# Binder design review: YdhG-like domain-containing protein

The target was a YdhG-like domain-containing protein from the Terrabacteria group.

Target sequence: MAEAAGVVNRDGRTHDSEFRDAISTSPAEVQELAIAVRALVYDVYPDTVEVVWPKQRSIGWGVGPKKFTEQFAYLMTFKKHATLGFYNGGELPDPAGLLPEAGGTQVSGTLSMRSLKVTRHEDLDRPELRELIDAAVRHQTTLVNE

Starting minibinder: SEEEEIKEALYKEVYRAVTRAKKEHGGKVTKDEKEEITYEVQLKVENLLNKYSKRIKRLFGKKGAKEFVKRQKKEQFEYILELLSQ

This is the structural model for those sequences.
Amino acid sequence: MAEAAGVVNRDGRTHDSEFRDAISTSPAEVQELAIAVRALVYDVYPDTVEVVWPKQRSIGWGVGPKKFTEQFAYLMTFKKHATLGFYNGGELPDPAGLLPEAGGTQVSGTLSMRSLKVTRHEDLDRPELRELIDAAVRHQTTLVNE
Amino acid sequence: SEEEEIKEALYKEVYRAVTRAKKEHGGKVTKDEKEEITYEVQLKVENLLNKYSKRIKRLFGKKGAKEFVKRQKKEQFEYILELLSQ
Repeated sequence: MAEAAGVVNRDGRTHDSEFRDAISTSPAEVQELAIAVRALVYDVYPDTVEVVWPKQRSIGWGVGPKKFTEQFAYLMTFKKHATLGFYNGGELPDPAGLLPEAGGTQVSGTLSMRSLKVTRHEDLDRPELRELIDAAVRHQTTLVNE
Repeated sequence: SEEEEIKEALYKEVYRAVTRAKKEHGGKVTKDEKEEITYEVQLKVENLLNKYSKRIKRLFGKKGAKEFVKRQKKEQFEYILELLSQ
């Protein structure tokens, strides 16, 4: 049900009002972190398609709008952090170990969702995070073309 | 039955995901942590239901599939809450 109410934004580099509404109930410091994450995603992949679910206070980013087949990442905000999630995180190269193991098995990619907590702007300055986002985009592009 | 297999897979995934998340927080979770765990586990449930979508449509038809998915999301949400209350 909630997916049908998502707002698709194909011009996210110049339009962010739905994104801002979705994070607006979180503390200002967390909102700034979420804005910085979004900027990093668009810097890595300018053609990112954004879907916003305001009632769920969640955002999806993809090579297209479809949640489980085209999106490579999602974002939520909480009182002390933003969570940056990767739908196929367990299948991504992660040599710096940015994605803690979440108990998914290597036998099934369908249970390979991983996430990381962003608590400080320093977390976003790591080149390994940009590399991880880039890997997620390439991985998702490959899956879409299969 | 295929229906029972789908339900069992959902319950097992929820149990595993919530139990692991609680352990990662030291076994005791705050209200904010419960909210985060609930959202992420609900997302895993949605992913599994999506993976089973063709089977669910075959079992129940288009309209019946929507009802099954809605019911499963509700049942699994209640199970998440039950596990988090322990």

All structures and binding outcomes here were predicted by a model, and none was measured experimentally.

## 1. Positions 20, 51 and 73

The binder mutations were Arg20 to Leu, Lys51 to Glu and Lys73 to Thr. Arg20 had hydrogen-bonded to the target's Glu101 backbone and lain against Ala102 and Gly103, Lys51 had met target Thr110, and Lys73 had grazed target Met1. The variant was predicted to be neutral and was not kept. These contacts faded or vanished, suggesting they mattered little.

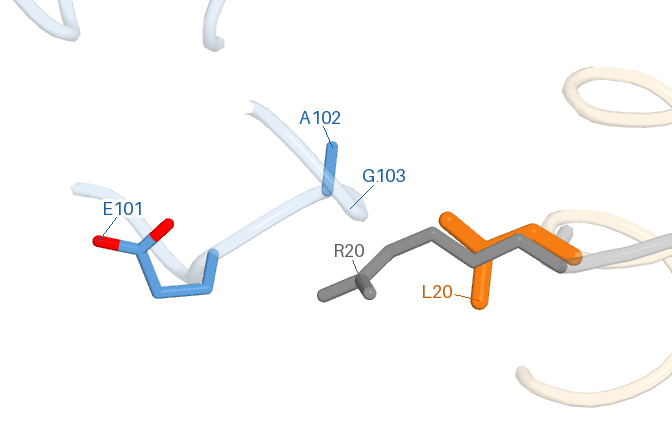
Arg20 to Leu beside Glu101, Ala102 and Gly103, with the old side chain gray, the new one orange and target residues blue. Each close-up shows one of several predicted models, with close polar atoms joined by dashes; the description keeps to bonds found in a majority of the models.

## 2. Positions 32, 46 and 51

This variant combined Asp32 to Trp, Glu46 to Tyr and Lys51 to Asp. Asp32 and Glu46 had formed salt bridges with target Lys79 and Lys67, respectively, while Lys51 touched Thr110. It came out far behind in the prediction. No reliable pose emerged, perhaps because both bridging carboxylates were gone.

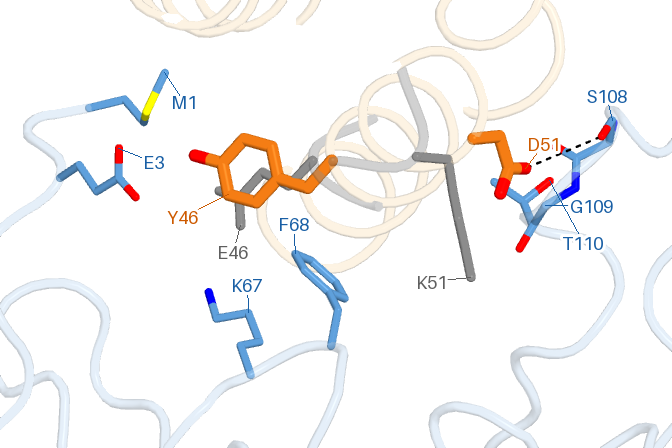
Glu46 to Tyr and Lys51 to Asp near target Lys67, Phe68 and Thr110.

## 3. Positions 20, 36 and 46

Arg20 to Ile accompanied Glu36 to Tyr and Glu46 to Lys. Glu36, on binder helix 2, had rested against target Phe78 and hydrogen-bonded to His81 and Thr83. Binding was much less likely, by the model, which could not place the binder confidently. Tyrosine may have disrupted those bonds, and Lys46 may have repelled target Lys67.

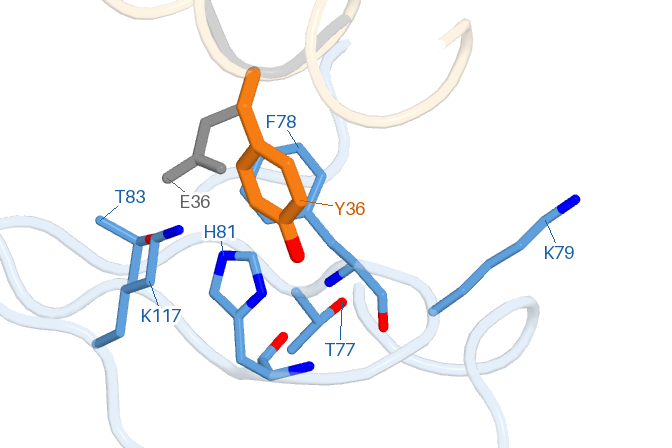
Glu36 to Tyr, overlaid on the earlier pose, near target Phe78, His81 and Thr83.

## 4. Positions 36, 43 and 44

The mutations were Glu36 to Gly, Leu43 to Phe and Lys44 to Ser. Leu43 had nestled among target Lys67, Phe68, Tyr74, Tyr87 and Met113, which Lys44 also brushed. Together they were predicted to be deleterious. The pose shifted, Phe43 traded Phe68 and Met113 for Met76, and Gly36 lacked the glutamate's hydrogen bonds. Either the added bulk or the lost bonds could have been responsible.

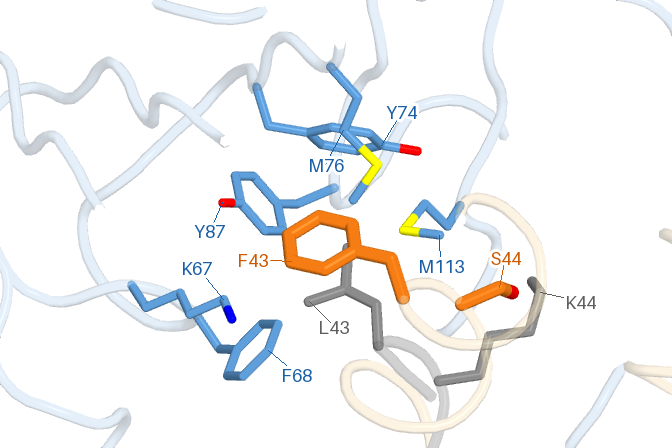
Leu43 to Phe and Lys44 to Ser among target Phe68, Tyr74, Tyr87 and Met113.

## 5. Positions 13, 36 and 40

Glu13 to Ser was joined by Glu36 to Phe and Glu40 to Asp. Glu13 had touched target Leu111, and Glu40 had hydrogen-bonded to target Ser115. The prediction put this variant far behind, without a dependable pose. Losing Glu36 was again a plausible cause, though the shorter Asp40 might also have contributed.

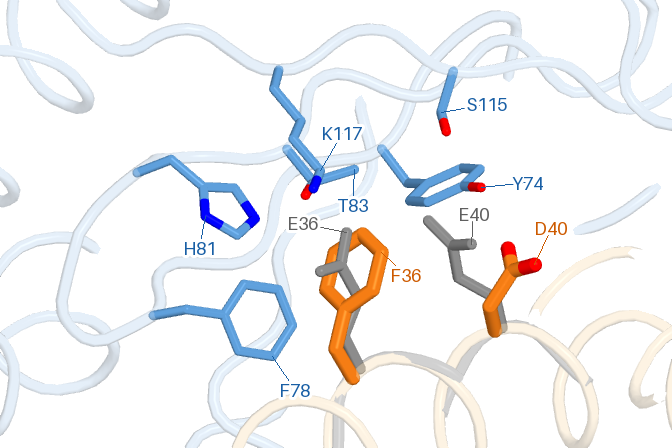
Glu36 to Phe and Glu40 to Asp, overlaid on the earlier pose, near target Phe78, His81 and Ser115.

## 6. Positions 36, 43 and 47

Glu36 to Tyr returned with Leu43 to Ile and Asn47 to Val. Asn47, like Leu43, had leaned on target Phe68. The set was predicted to be strongly deleterious, and its placement was uncertain. Besides removing Glu36, it put two beta-branched residues, which suit helices less well, into helix 2.

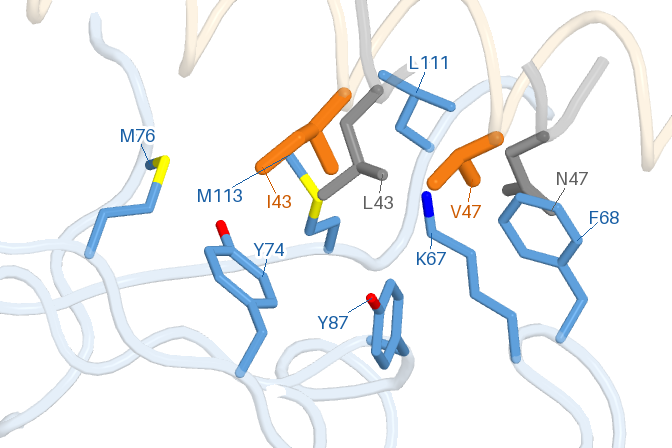
Leu43 to Ile and Asn47 to Val near target Phe68, Tyr74 and Met113.

## 7. Position 47

Asn47 to Ala alone trimmed a side chain facing target Phe68. It came out ahead in the prediction and became the running best. Ala47 kept that contact, and a small, helix-favoring, nonpolar residue probably suited the aromatic ring better than an amide did.

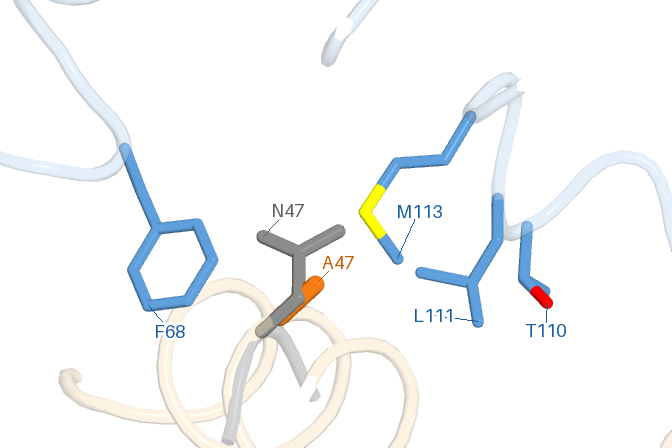
Asn47 to Ala beside target Phe68 and Leu111.

## 8. Positions 35, 36 and 43

This variant carried Glu35 to Tyr, Glu36 to Ser and Leu43 to Ile. Glu35 had formed a salt bridge with target Arg57. The model rated binding far less likely and gave no trustworthy pose. Two polar anchors and the central leucine changed together, so their effects could not be separated.

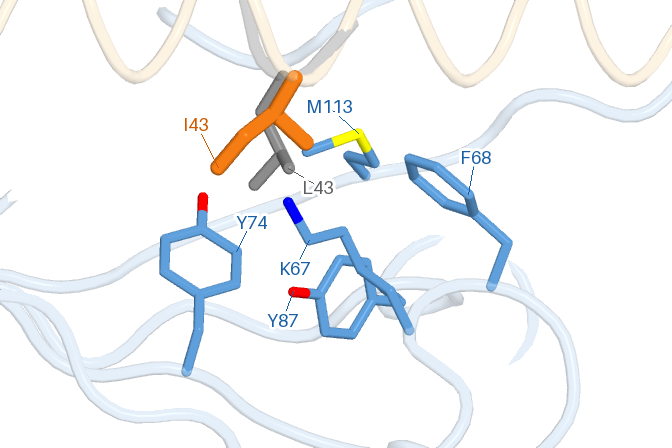
Leu43 to Ile among target Lys67, Phe68, Tyr74, Tyr87 and Met113.

## 9. Positions 16, 20 and 40

The mutations were Arg16 to Gln, Arg20 to Tyr and Glu40 to His. Arg16 had skimmed target Gln106 and Ser108, Arg20 touched Ala102, and Glu40 bonded to Ser115. The predicted effect was neutral, leaving the running best unchanged. Gln16 lost contact, while Tyr20 spread across target Ala102, Gly103 and Thr105. His40 hydrogen-bonded to target Tyr74, possibly replacing the lost bond.

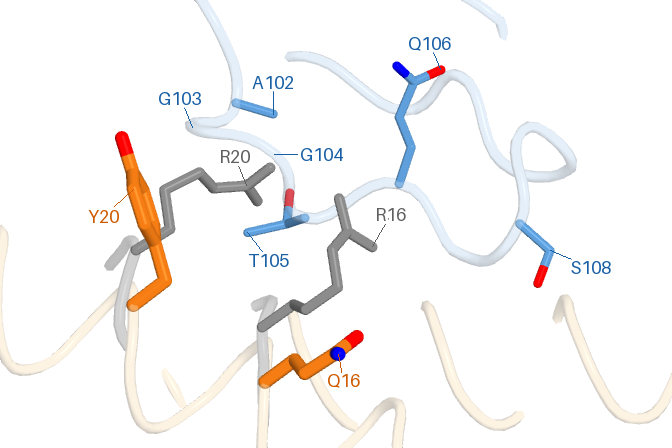
Arg20 to Tyr and Arg16 to Gln along the target loop from Ala102 to Ser108.

## 10. Positions 20, 40 and 46

Arg20 to Ile, Glu40 to Val and Glu46 to Phe replaced residues touching target Ala102, Ser115 and Lys67, respectively. The variant fell behind in the prediction. Ile20 and Phe46 lay against target Ala102 and Phe68, but such packing apparently could not offset the lost hydrogen bond and salt bridge.

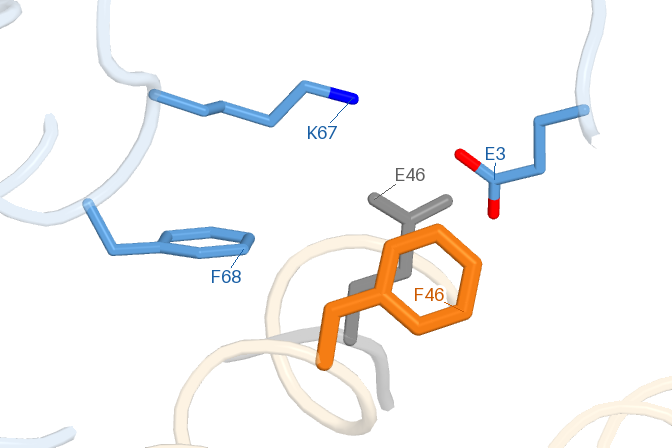
Glu46 to Phe near target Glu3, Lys67 and Phe68.

## 11. Position 16

Arg16 to Glu reversed a charge lightly touching target Gln106 and Ser108. It was predicted to be neutral and was set aside. Glu16 only grazed target Thr105, so charge seemed unimportant at this edge.

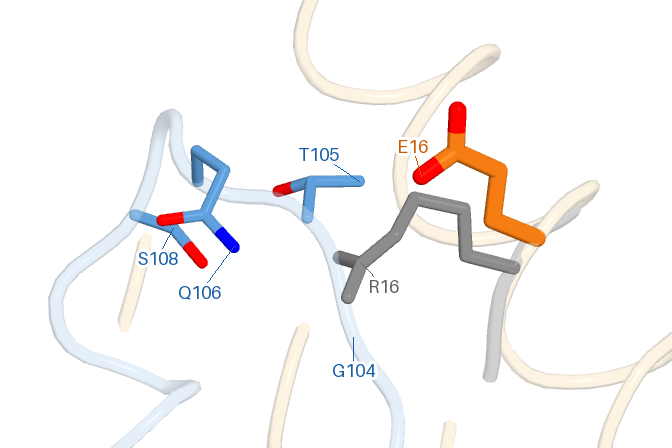
Arg16 to Glu near target Thr105, Gln106 and Ser108.

## 12. Position 46

Glu46 to Val removed an acid that paired with target Lys67 and touched Phe68, but also sat near the like-charged Glu3. The model judged this variant less likely to bind. Val46 still met Phe68, but the salt bridge disappeared and binder Leu43 lost target Phe68 and Tyr87. The bridge probably outweighed any repulsion from Glu3.

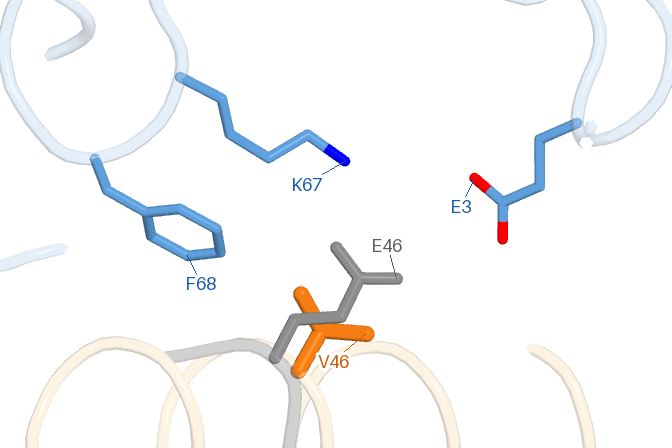
Glu46 to Val beside target Glu3, Lys67 and Phe68.

## 13. Positions 20, 40 and 47

Arg20 to Phe, Glu40 to Arg and Ala47 to Leu altered contacts with target Ala102, Ser115 and Phe68, respectively. The combination was predicted to be deleterious. Phe20 covered more of the target loop and Leu47 reached target Leu111, but Arg40 made no hydrogen bond. That loss, or crowding at 47, may have explained the result.

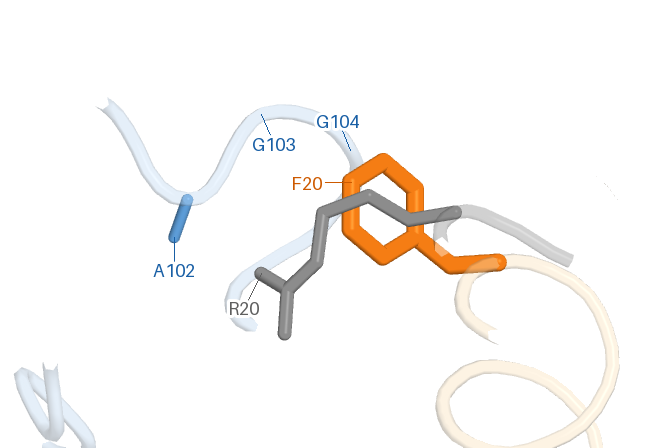
Arg20 to Phe against target Ala102, Gly103 and Gly104.

## 14. Positions 24, 40 and 51

Glu24 to Pro came with Glu40 to Ala and Lys51 to Leu. Glu40 had bonded to target Ser115, whereas Glu24 and Lys51 only brushed loops at Ala102 and Thr110. This variant came out behind in the prediction. Ala40 could not hydrogen-bond, binder Asn50 left target Phe68, and proline may have distorted helix 1.

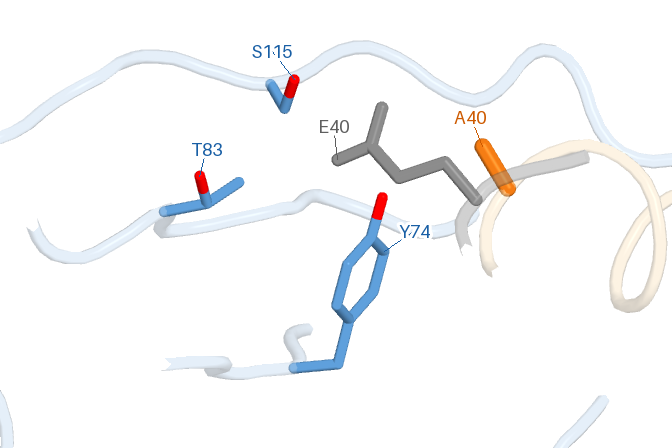
Glu40 to Ala near target Tyr74, Thr83 and Ser115.

## 15. Positions 13, 44 and 50

The mutations were Glu13 to Leu, Lys44 to Trp and Asn50 to His. Glu13 and Lys44 had both touched target Leu111, Lys44 also met Met113, and Asn50 lay on Phe68. Predicted to be beneficial, the trio became the running best. Trp44 spanned target Gly104, Val107, Leu111 and Met113, Leu13 met Ser108 and Leu111, and His50 retained Phe68. Covering a hydrophobic patch with nonpolar side chains probably helped, although no mutation was tested alone.

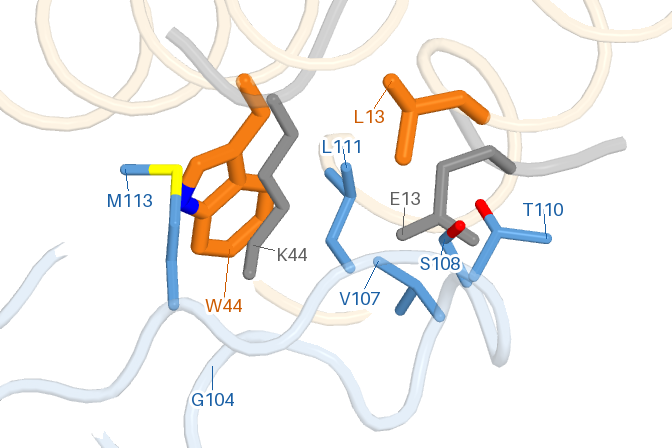
Lys44 to Trp and Glu13 to Leu near target Val107, Leu111 and Met113.

## 16. Positions 13, 46 and 77

Leu13 to Phe was combined with Glu46 to Met and Phe77 to Ile. The old residues had contacted target Ser108 and Leu111, Lys67 and Phe68, and Met1, respectively. Binding was less likely, by the model. Phe13 added target Val107, Ile77 loosened from Met1, and binder Lys51 lost a bond to the target's Thr110 backbone. Met46 touched Lys67 without pairing with its charge, a likely cost given variant 12.

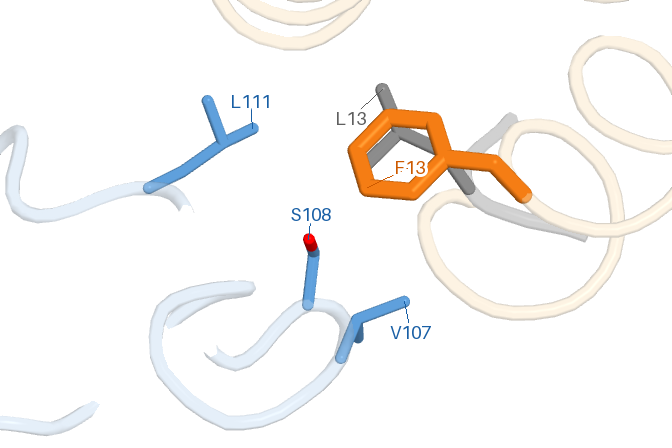
Leu13 to Phe beside target Val107, Ser108 and Leu111.

## 17. Positions 16, 30 and 39

This variant joined Arg16 to Glu, Thr30 to Asn and Tyr39 to Leu. Arg16 had rested on target Val107 and Tyr39 on Met76 and Phe78, while Thr30, in a binder loop, had no lasting contact. It came out ahead in the prediction and became the running best. Leu39 kept only Met76, and binder Leu43 regained target Tyr87. Since Glu16 had been neutral earlier and Asn30 stayed clear of the target, the smaller Leu39 may have improved the fit, but this was not isolated.

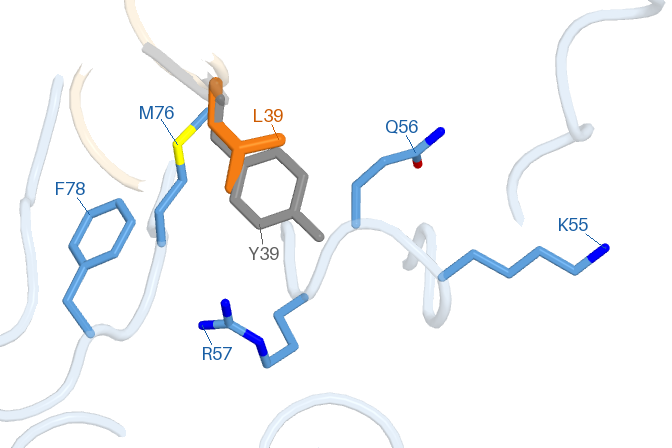
Tyr39 to Leu near target Arg57, Met76 and Phe78.

## 18. Positions 32, 36 and 46

Asp32 to Ser, Glu36 to Phe and Glu46 to Gly replaced acids bonded to target Lys79, His81 and Lys67, respectively. The predicted effect was strongly deleterious. Phe36 still lay on target Phe78, but both salt bridges and the His81 hydrogen bond were gone, which probably accounted for the decline.

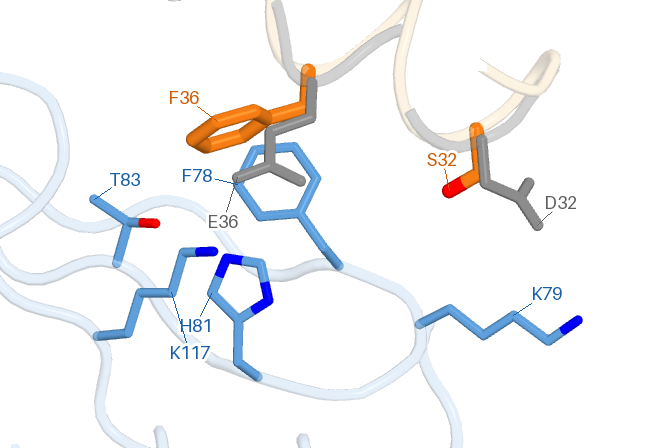
Glu36 to Phe and Asp32 to Ser near target Phe78, Lys79 and His81.

## The overall best and what the target wants

Variant 17 was the overall best, far ahead of the start in the prediction and with a confidently modelled interface. It carried Glu13 to Leu, Arg16 to Glu, Thr30 to Asn, Tyr39 to Leu, Lys44 to Trp, Asn47 to Ala and Asn50 to His.

Final sequence: SEEEEIKEALYKLVYEAVTRAKKEHGGKVNKDEKEEITLEVQLWVEALLHKYSKRIKRLFGKKGAKEFVKRQKKEQFEYILELLSQ

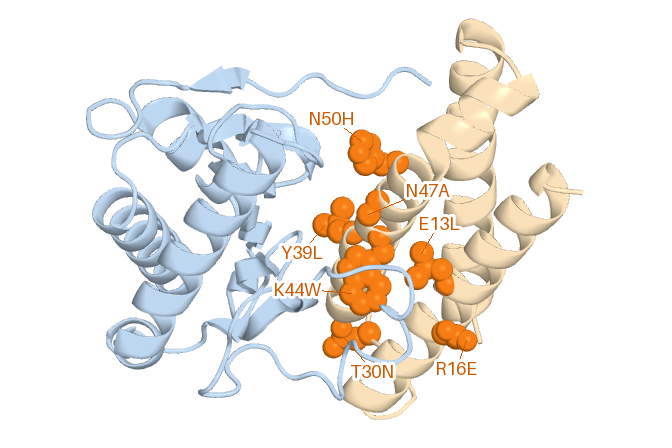
The final complex, with the target pale blue, the binder pale orange and side chains differing from the start as orange spheres.

The predictions favored an interface carried by binder helix 2, with acids at 32, 35, 36 and 46 facing target Lys79, Arg57, His81 and Lys67. Every variant replacing Glu36 or Glu46 fell behind, though only position 46 was tested alone. Position 40 seemed to need a hydrogen-bonding side chain, with Glu retained and His tolerated.

They also favored nonpolar packing: Leu43 among target Phe68, Tyr74 and Tyr87, Leu39 on Met76, a small Ala47 and His50 on Phe68, and Leu13 and Trp44 over the patch of Val107, Leu111 and Met113. Binder positions 16 and 20 appeared permissive. The changes to avoid, by these predictions, were trading the anchoring acids for hydrophobic contact and, less certainly, putting aromatic or beta-branched residues at 43.